Biochemist: This site on barrier-to-autointegration factor from Ridgeia piscesae combines greasy helical surface, charges of both signs and a loop with exposed backbone. How does a nanobody cover the grease while satisfying the polar groups?

The target is MTSPPKEKAPVETNETSPSVIKFMEFVKEPMDGKPVDTLPGINRVLGSRLRRQGYGRATSLLGKFMVMDKDRYSFVRWLAEQTGASSQQALECFKCLDAWSSAFM

The starting nanobody is QVQLQESGGGLVQAGGSLRVSCAASGRTRGILTVAWFRQAPGKEREFLAAMLWGIAVTYGDSVRGRFTISRDYAKNSVDLQLDGLRPEDTAVYYCAARRAPSLSRSEEDFDYWGQGTQVTVSS

Co-folded model of the target and the binder:
């Protein structure tokens, strides 16, 4: 029996994973003026590239996410093209924005 | 004002499988963490699994490898697949939720609870 193709299952963790911690810290509160590199998947290098392009705050990426109608493929592709982010980095950022918007919008 | 409803419990023979589902309704805005617990007669409520928004999961030691938590996007539910069932898995299975992100294993950290679904495993 073969499993059908499906979304990668969440990673089992004991709450010490840096990416999970960053996710929890971001989604627990209003976005305010948080810098773009507070988003999971956005390290200092990617953040610097985003700032040079005018995306210095997390709200700027939220705006892009919303303009793309929260579409995973469009957002992930755009972020990779703008910054060279890996598929994993871009997906982490997308999932965080998606969760944040569910909680606060 | 969140309502959680479990389904999928029942009677199954040892070695069998069941899938229990947790659906949330009402003001679900900001529910980022869903967990499963169980309670057998005369025992303390036991943590089984928790899921944080589909990015992370954790399991209780007694069920790791046998139970799998997942999200069913079609039903918008959080499910627990129970495989390799044994008579000692007989219990009422409860869904729990909270608005804050967390992979807490403590029942005190969850604000919303379902009424439970009975799982009975015969030998």
């Amino acid at each position: 029996m073969t499993s059908p193709p499906k979304e990668k299952a969440p990673v089992e963790t004991n709450e010490t994973s840096p990416s999970v911690i960053k996710f929890m810290e971001f989604v627990k509160e209003p976005m305010d003026g948080k810098p773009v590199d507070t988003l999971p998947g956005i390290n200092r290098v990617l953040g610097s590239r985003l700032r040079r392009q005018g995306y210095g705050r997390a709200t700027s990426l939220l705006g892009k996410f919303m303009v793309m109608d929260k579409d995973r493929y469009s957002f992930v592709r755009w972020l990779a093209e703008q910054t060279g982010a890996s598929s994993q980095q871009a997906l982490e950022c997308f999932k965080c924005l998606d969760a944040w918007s569910s909680a606060f919008m | 004002q969140v309502q959680l409803q479990e389904s999928g419990g029942g009677l199954v023979q040892a070695g069998g499988s069941l899938r229990v589902s947790c659906a949330a309704s009402g003001r679900t805005r900001g529910i980022l963490t869903v967990a499963w617990f169980r309670q057998a007669p005369g025992k303390e409520r036991e943590f089984l699994a928790a899921m944080l928004w589909g990015i992370a999961v954790t399991y209780g030691d007694s069920v790791r490898g046998r139970f799998t938590i997942s999200r069913d996007y079609a039903k918008n539910s959080v499910d627990l697949q129970l495989d390799g069932l044994r008579p000692e898995d007989t219990a009422v299975y409860y869904c729990a939720a909270r608005r804050a992100p967390s992979l807490s294993r403590s029942e005190e950290d969850f604000d919303y609870w379902g009424q439970g679904t009975q799982v009975t495993v015969s030998s």

Structural biologist: The structures and binding effects here all come from calculation rather than measurement. Numbering is sequential along each chain, with no antibody scheme. Initially, the binder's CDR2 lies against the helices around target Phe23 and Lys95 and pairs with the loop backbone at target Val11 and Thr13. CDR1 and CDR3 flank it.

Biochemist: Does A56F, in CDR2, improve predicted binding?

Structural biologist: No, it stays about the same. Ala56 touches target Val20, and the larger ring also reaches target Thr13, Ser19 and Glu92. But binder Leu32 and Leu52 lose their hydrophobic contacts, which may cancel the gain. The starting design remains the current lead.

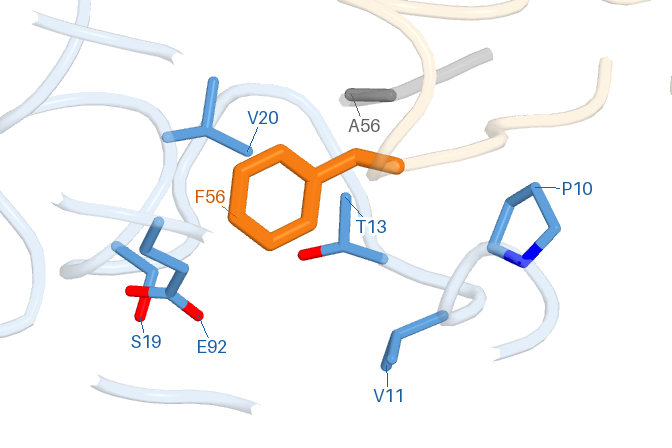
A56F beside target Thr13, Ser19, Val20 and Glu92, with the old side chain gray, the new one orange and target residues blue. Each close-up shows one of several predicted models, with close polar atoms joined by dashes; some don't hold up in repeat predictions, and the text doesn't count them.

Biochemist: Would G30T, in CDR1, be expected to bind better or worse than the current lead?

Structural biologist: Much worse, so it is dropped. Gly30 only grazes target Ser102 and Ala103. Threonine packs against that alanine, but binder Leu32 leaves target Val27, and binder Ser104 loses its hydrogen bond to target Glu15. The loop may need glycine's small size or flexibility.

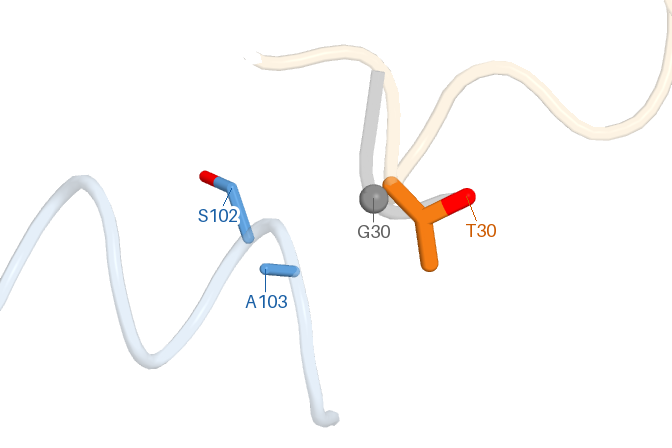
G30T beside target Ser102 and Ala103.

Biochemist: With L32S, also in CDR1, would predicted binding suffer?

Structural biologist: No, it would roughly hold steady, and the current lead stands. The small, polar serine gives up leucine's contact with target Val27. The binder shifts, and its Arg29 forms a salt bridge with target Asp98, perhaps compensating.

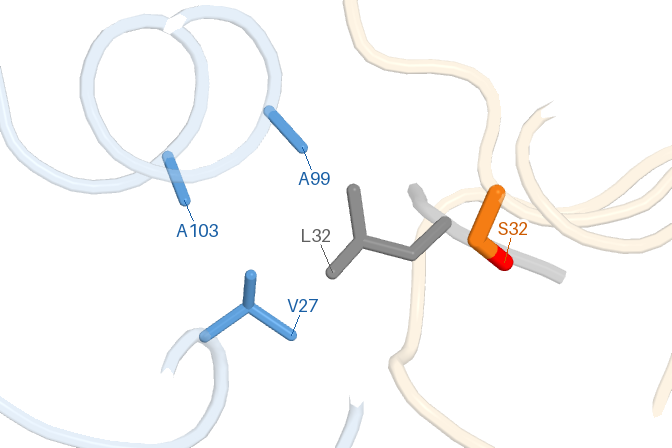
L32S with target Val27, Ala99 and Ala103.

Biochemist: Is the CDR2 mutant W53R modelled as a stronger or weaker binder?

Structural biologist: Far weaker, and it is discarded. Trp53 spreads over target Phe23, Asp98, Ala99 and Ser102. Arginine makes a salt bridge to the aspartate and still touches the alanine, but loses the other two. A charge pair apparently cannot replace that broad aromatic surface.

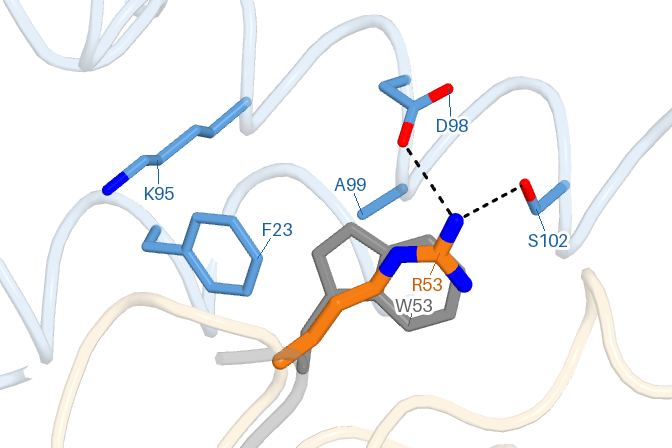
W53R with target Phe23, Asp98, Ala99 and Ser102.

Biochemist: Would its neighbour G54D be expected to bind less well?

Structural biologist: No, better, and it becomes the current lead. Gly54 hardly meets the target, whereas aspartate packs against target Lys95 and hydrogen-bonds to it through the backbone. Binder Gly30 and Tyr59 also gain hydrogen bonds, to target Ser102 and Glu12. These additions seem to outweigh having the like charges of target Glu7 and Asp98 nearby.

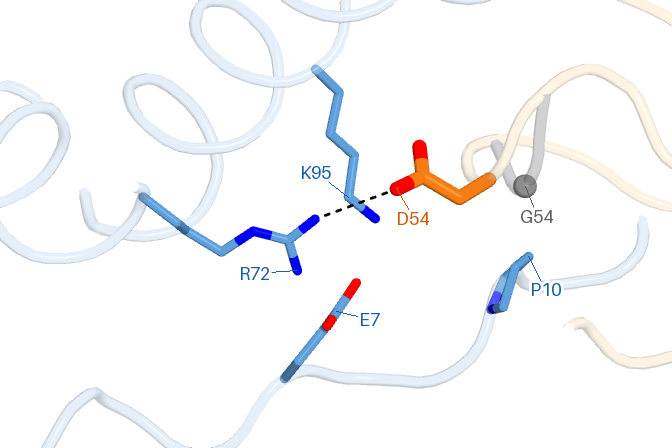
G54D with target Glu7, Pro10, Arg72 and Lys95.

Biochemist: What is the expected outcome of adding W53Y?

Structural biologist: Probably diminished binding, so tryptophan stays. Tyrosine keeps contact with target Phe23 and Ala99 and hydrogen-bonds to target Asp98, while binder Asp54 gains a salt bridge to target Lys95. However, the smaller ring no longer reaches target Ser102, and binder Tyr59 loses its hydrogen bond. Those losses may count for more.

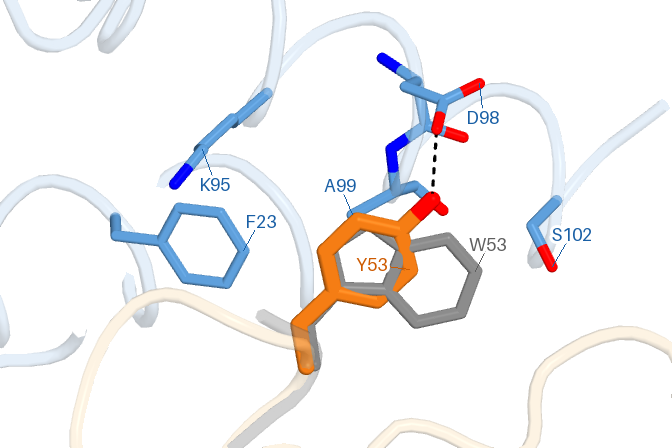
W53Y with target Phe23, Asp98, Ala99 and Ser102.

Biochemist: Does L52F+D54N+P101L+L103F, spanning CDR2 and CDR3, raise predicted binding?

Structural biologist: No, it falls sharply, and the set is rejected. In the current lead, Leu52 rests on target Phe23 and Met24, Asp54 on target Lys95, and Pro101 on target Met24, Val27 and Lys28, while Leu103 skims target Thr13. The mutant has no reliable placement. Added bulk could crowd the interface, but no single change can be blamed.

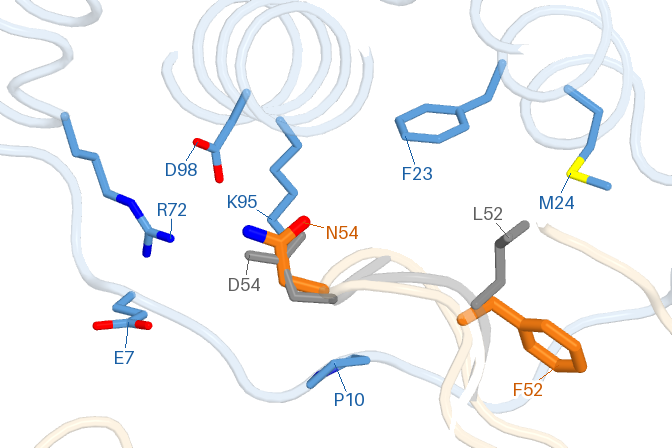
D54N and L52F with target Phe23, Met24, Lys95 and Asp98.

Biochemist: Would G30D+M51S+D54T+V57I fare better or worse in the predictions?

Structural biologist: Much worse, so none is kept. Asp30 touches target Ala103 but lacks glycine's backbone bond to target Ser102. Ser51 loses methionine's contact with target Pro10, and Thr54 still meets target Lys95, without the charge or hydrogen bond. Ile57 preserves valine's packing and pairs with the target loop, so I suspect the other changes, though none is isolated.

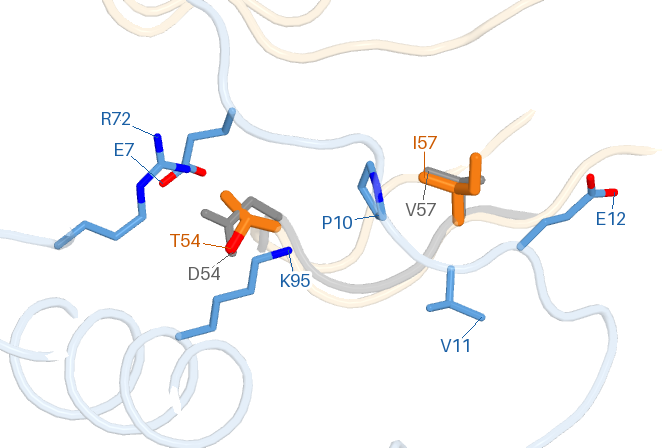
V57I and D54T with target Pro10, Val11, Glu12 and Lys95.

Biochemist: With R29G+L32H+L52F+V57P, would modelled binding suffer?

Structural biologist: Yes, severely, and the current lead is retained. There, Arg29 hydrogen-bonds to the backbone of target Met105, the two leucines cover hydrophobic helix surface, and Val57 pairs with target Thr13. No dependable arrangement emerges for the mutant. Proline lacks an amide hydrogen and could disrupt backbone pairing, but it is only one suspect.

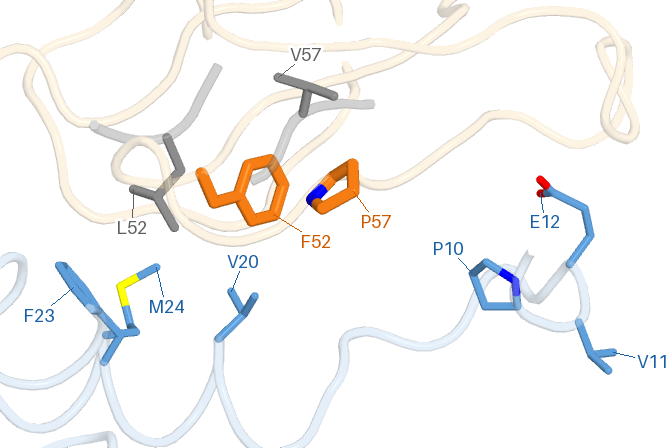
V57P and L52F with target Val11, Glu12, Phe23 and Met24.

Biochemist: Is I55L, in CDR2, predicted to be stronger or weaker?

Structural biologist: Much weaker, so isoleucine stays. It touches target Val20, Phe23 and Lys95. Leucine misses the valine, and binder Trp53 and Leu32 come away from target Phe23 and Val27, respectively. The two isomers are similarly greasy, which suggests that shape matters here.

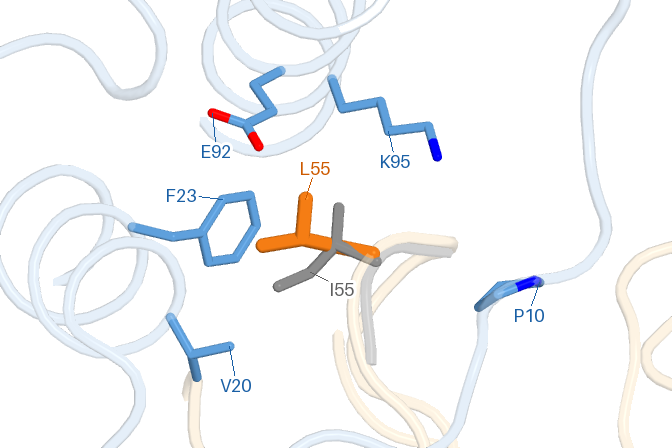
I55L with target Val20, Phe23 and Lys95.

Biochemist: Would W53Y+I55F+A56F+F110Y be expected to bind less well?

Structural biologist: No, it is predicted to bind better and becomes the current lead. Phe55 gives up target Val20 but keeps target Phe23 and Lys95, adds target Val11, Leu91 and Glu92, and forms a backbone bond with Val11. Where Ala56 made only glancing contact, Phe56 covers target Val11, Thr13, Ser19, Val20 and Phe23. The rings plausibly hold the target's loop against its helices.

Tyr53 covers less than tryptophan but hydrogen-bonds to target Asp98, and binder Asp54 forms a salt bridge with target Lys95. Position 110 in CDR3 has no lasting contact either way. Neither W53Y nor A56F helps alone in the earlier backgrounds, so context may matter, and the credit belongs to the set.

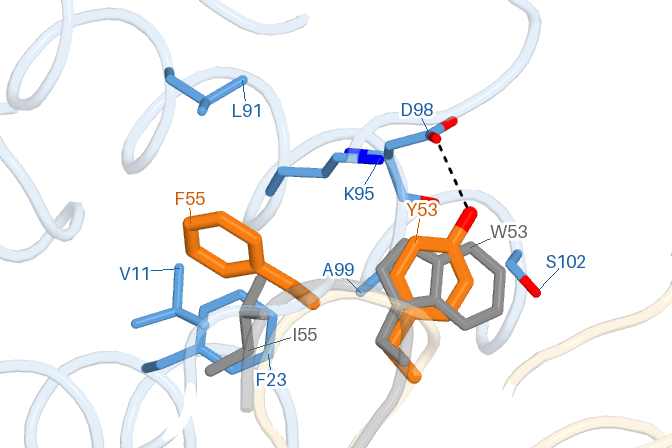
I55F and W53Y with target Val11, Phe23, Leu91, Lys95 and Asp98.

Biochemist: What is the expected outcome of F55I+F56A+S106T+E108G?

Structural biologist: Probably much poorer binding, so the rings stay. Ile55 touches only target Phe23, Ala56 only target Val20, and binder Val57 and Thr58 lose hydrogen bonds to the target loop. Positions 106 and 108 in CDR3 make no stable contact before or after. That points toward the phenylalanines, although the CDR3 changes could act indirectly.

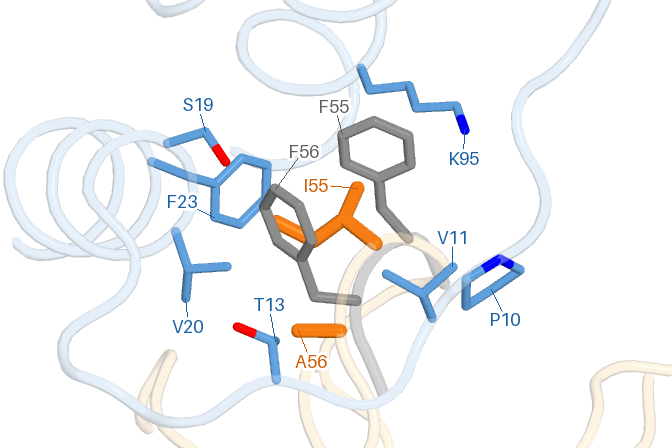
F55I and F56A with target Val11, Thr13, Val20, Phe23 and Lys95.

Biochemist: Does L32V make the modelled binding better?

Structural biologist: No, far worse, and leucine is kept. The shorter valine loses target Val27 and Ala103, binder Leu52 leaves target Phe23 and Met24, and binder Arg29 loses its hydrogen bond. Reach alone cannot explain this, since serine is tolerated in the starting design. The different background or that mutant's compensating shift may account for the contrast.

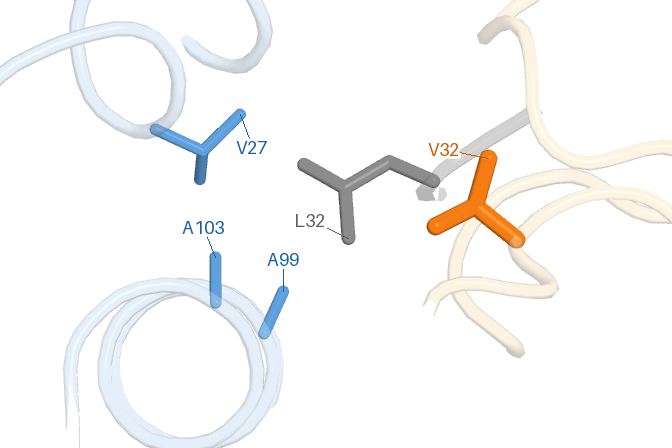
L32V with target Val27, Ala99 and Ala103.

Biochemist: Would T33N, next along CDR1, be predicted to bind better or worse?

Structural biologist: Better, and it is carried forward as the current lead. Neither threonine nor asparagine contacts the target consistently, so the contacts do not explain the gain. An effect on the binder's own loop shape is possible.

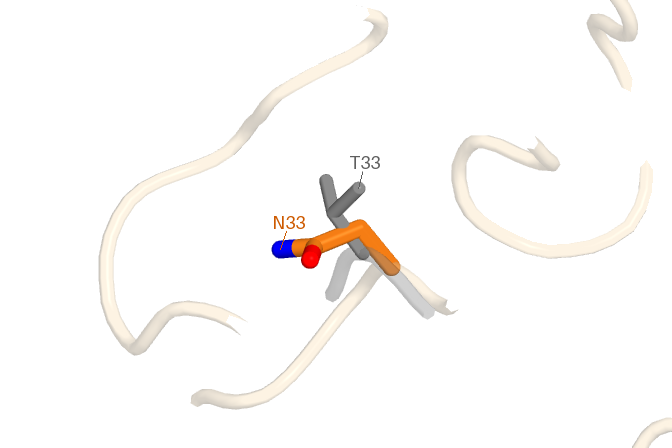
T33N, with no target residue near enough to be drawn.

Biochemist: With D54A+F55E+Y59F+L103I, would predicted binding suffer?

Structural biologist: Yes, badly, so they are dropped. Ala54 loses the salt bridge to target Lys95. Glu55 supplies one instead, but abandons the ring's contacts with target Val11, Leu91 and Glu92. Phe59 stays on target Glu12, while Ile103 loses leucine's contacts with target Asn14, Glu15 and Val20, and the binder shifts. The replacement charge pair seems insufficient to offset the combined loss of packing.

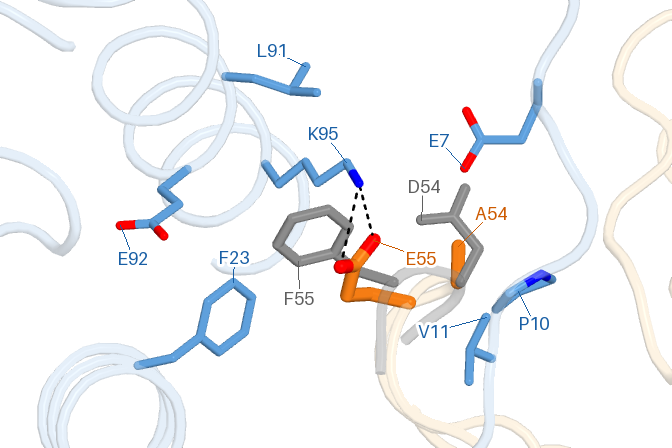
F55E and D54A with target Val11, Leu91, Glu92 and Lys95.

Biochemist: Is Y53N+D54Y+V57I+S104D a stronger or weaker binder by prediction?

Structural biologist: Far weaker, and it is set aside. The changes remove the ring that meets target Asp98 and the charge that meets target Lys95. They also enlarge Val57 on the target loop and put an acid where Ser104 brushes target Glu15, which might repel it. The mutant cannot be positioned with confidence, so these causes remain conjecture.

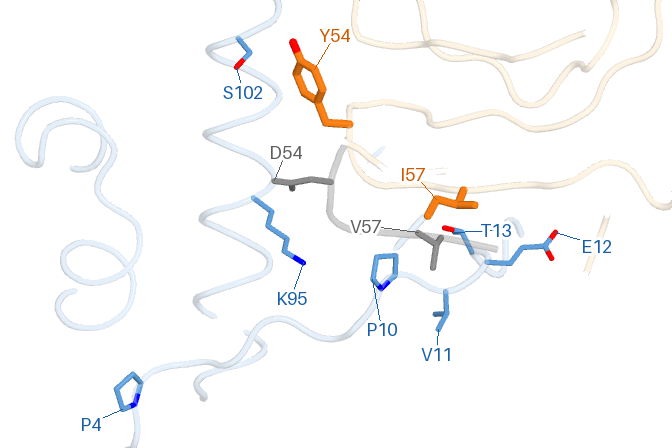
V57I and D54Y with target Pro10, Val11, Glu12, Thr13 and Lys95.

Biochemist: Would P101L alone be expected to bind less well?

Structural biologist: Yes, far less well, so proline stays. It fits against target Met24, Val27 and Lys28, whereas the leucine mutant yields no trustworthy complex. Proline's compact ring and restricted backbone may both suit this spot. The change could also be enough to explain the earlier combination containing it.

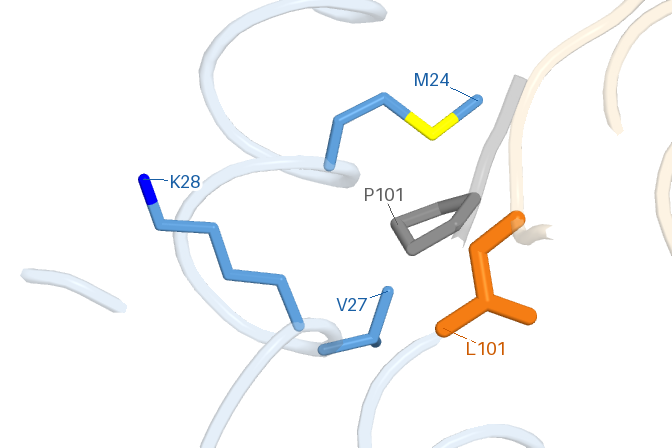
P101L with target Met24, Val27 and Lys28.

Biochemist: Which design is best overall?

Structural biologist: The one carrying T33N+W53Y+G54D+I55F+A56F+F110Y. It is predicted to bind far better than the start, with a confidently modelled interface.

Its sequence is QVQLQESGGGLVQAGGSLRVSCAASGRTRGILNVAWFRQAPGKEREFLAAMLYDFFVTYGDSVRGRFTISRDYAKNSVDLQLDGLRPEDTAVYYCAARRAPSLSRSEEDYDYWGQGTQVTVSS

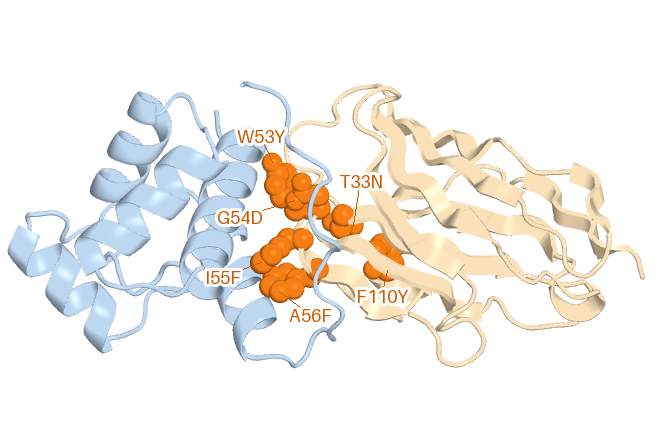
The final complex, with the target pale blue, the binder pale orange and side chains that differ from the start as orange spheres.

Biochemist: So what does this target want from a binder?

Structural biologist: The predictions favor a CDR2 that joins hydrophobic packing to backbone pairing. Binder Phe55 and Phe56 together span the target's loop and helices, while binder Val57 and Thr58 hydrogen-bond to that loop. Position 54 suits an acid facing target Lys95. Position 53 suits an aromatic ring by target Asp98: tryptophan in the earlier setting, with tyrosine accommodated alongside the phenylalanines. Binder Tyr59 and Arg64 meet target Glu12, though neither is tested alone.

Around that core, the models favor keeping binder Leu32, Leu52 and Pro101 on the patch of target Phe23, Met24 and Val27, with glycine at binder position 30 and, for unclear reasons, asparagine at 33. They argue against trading aromatic packing for a salt bridge, adding bulk at positions 30 or 101, and assuming that similar aliphatic side chains are interchangeable.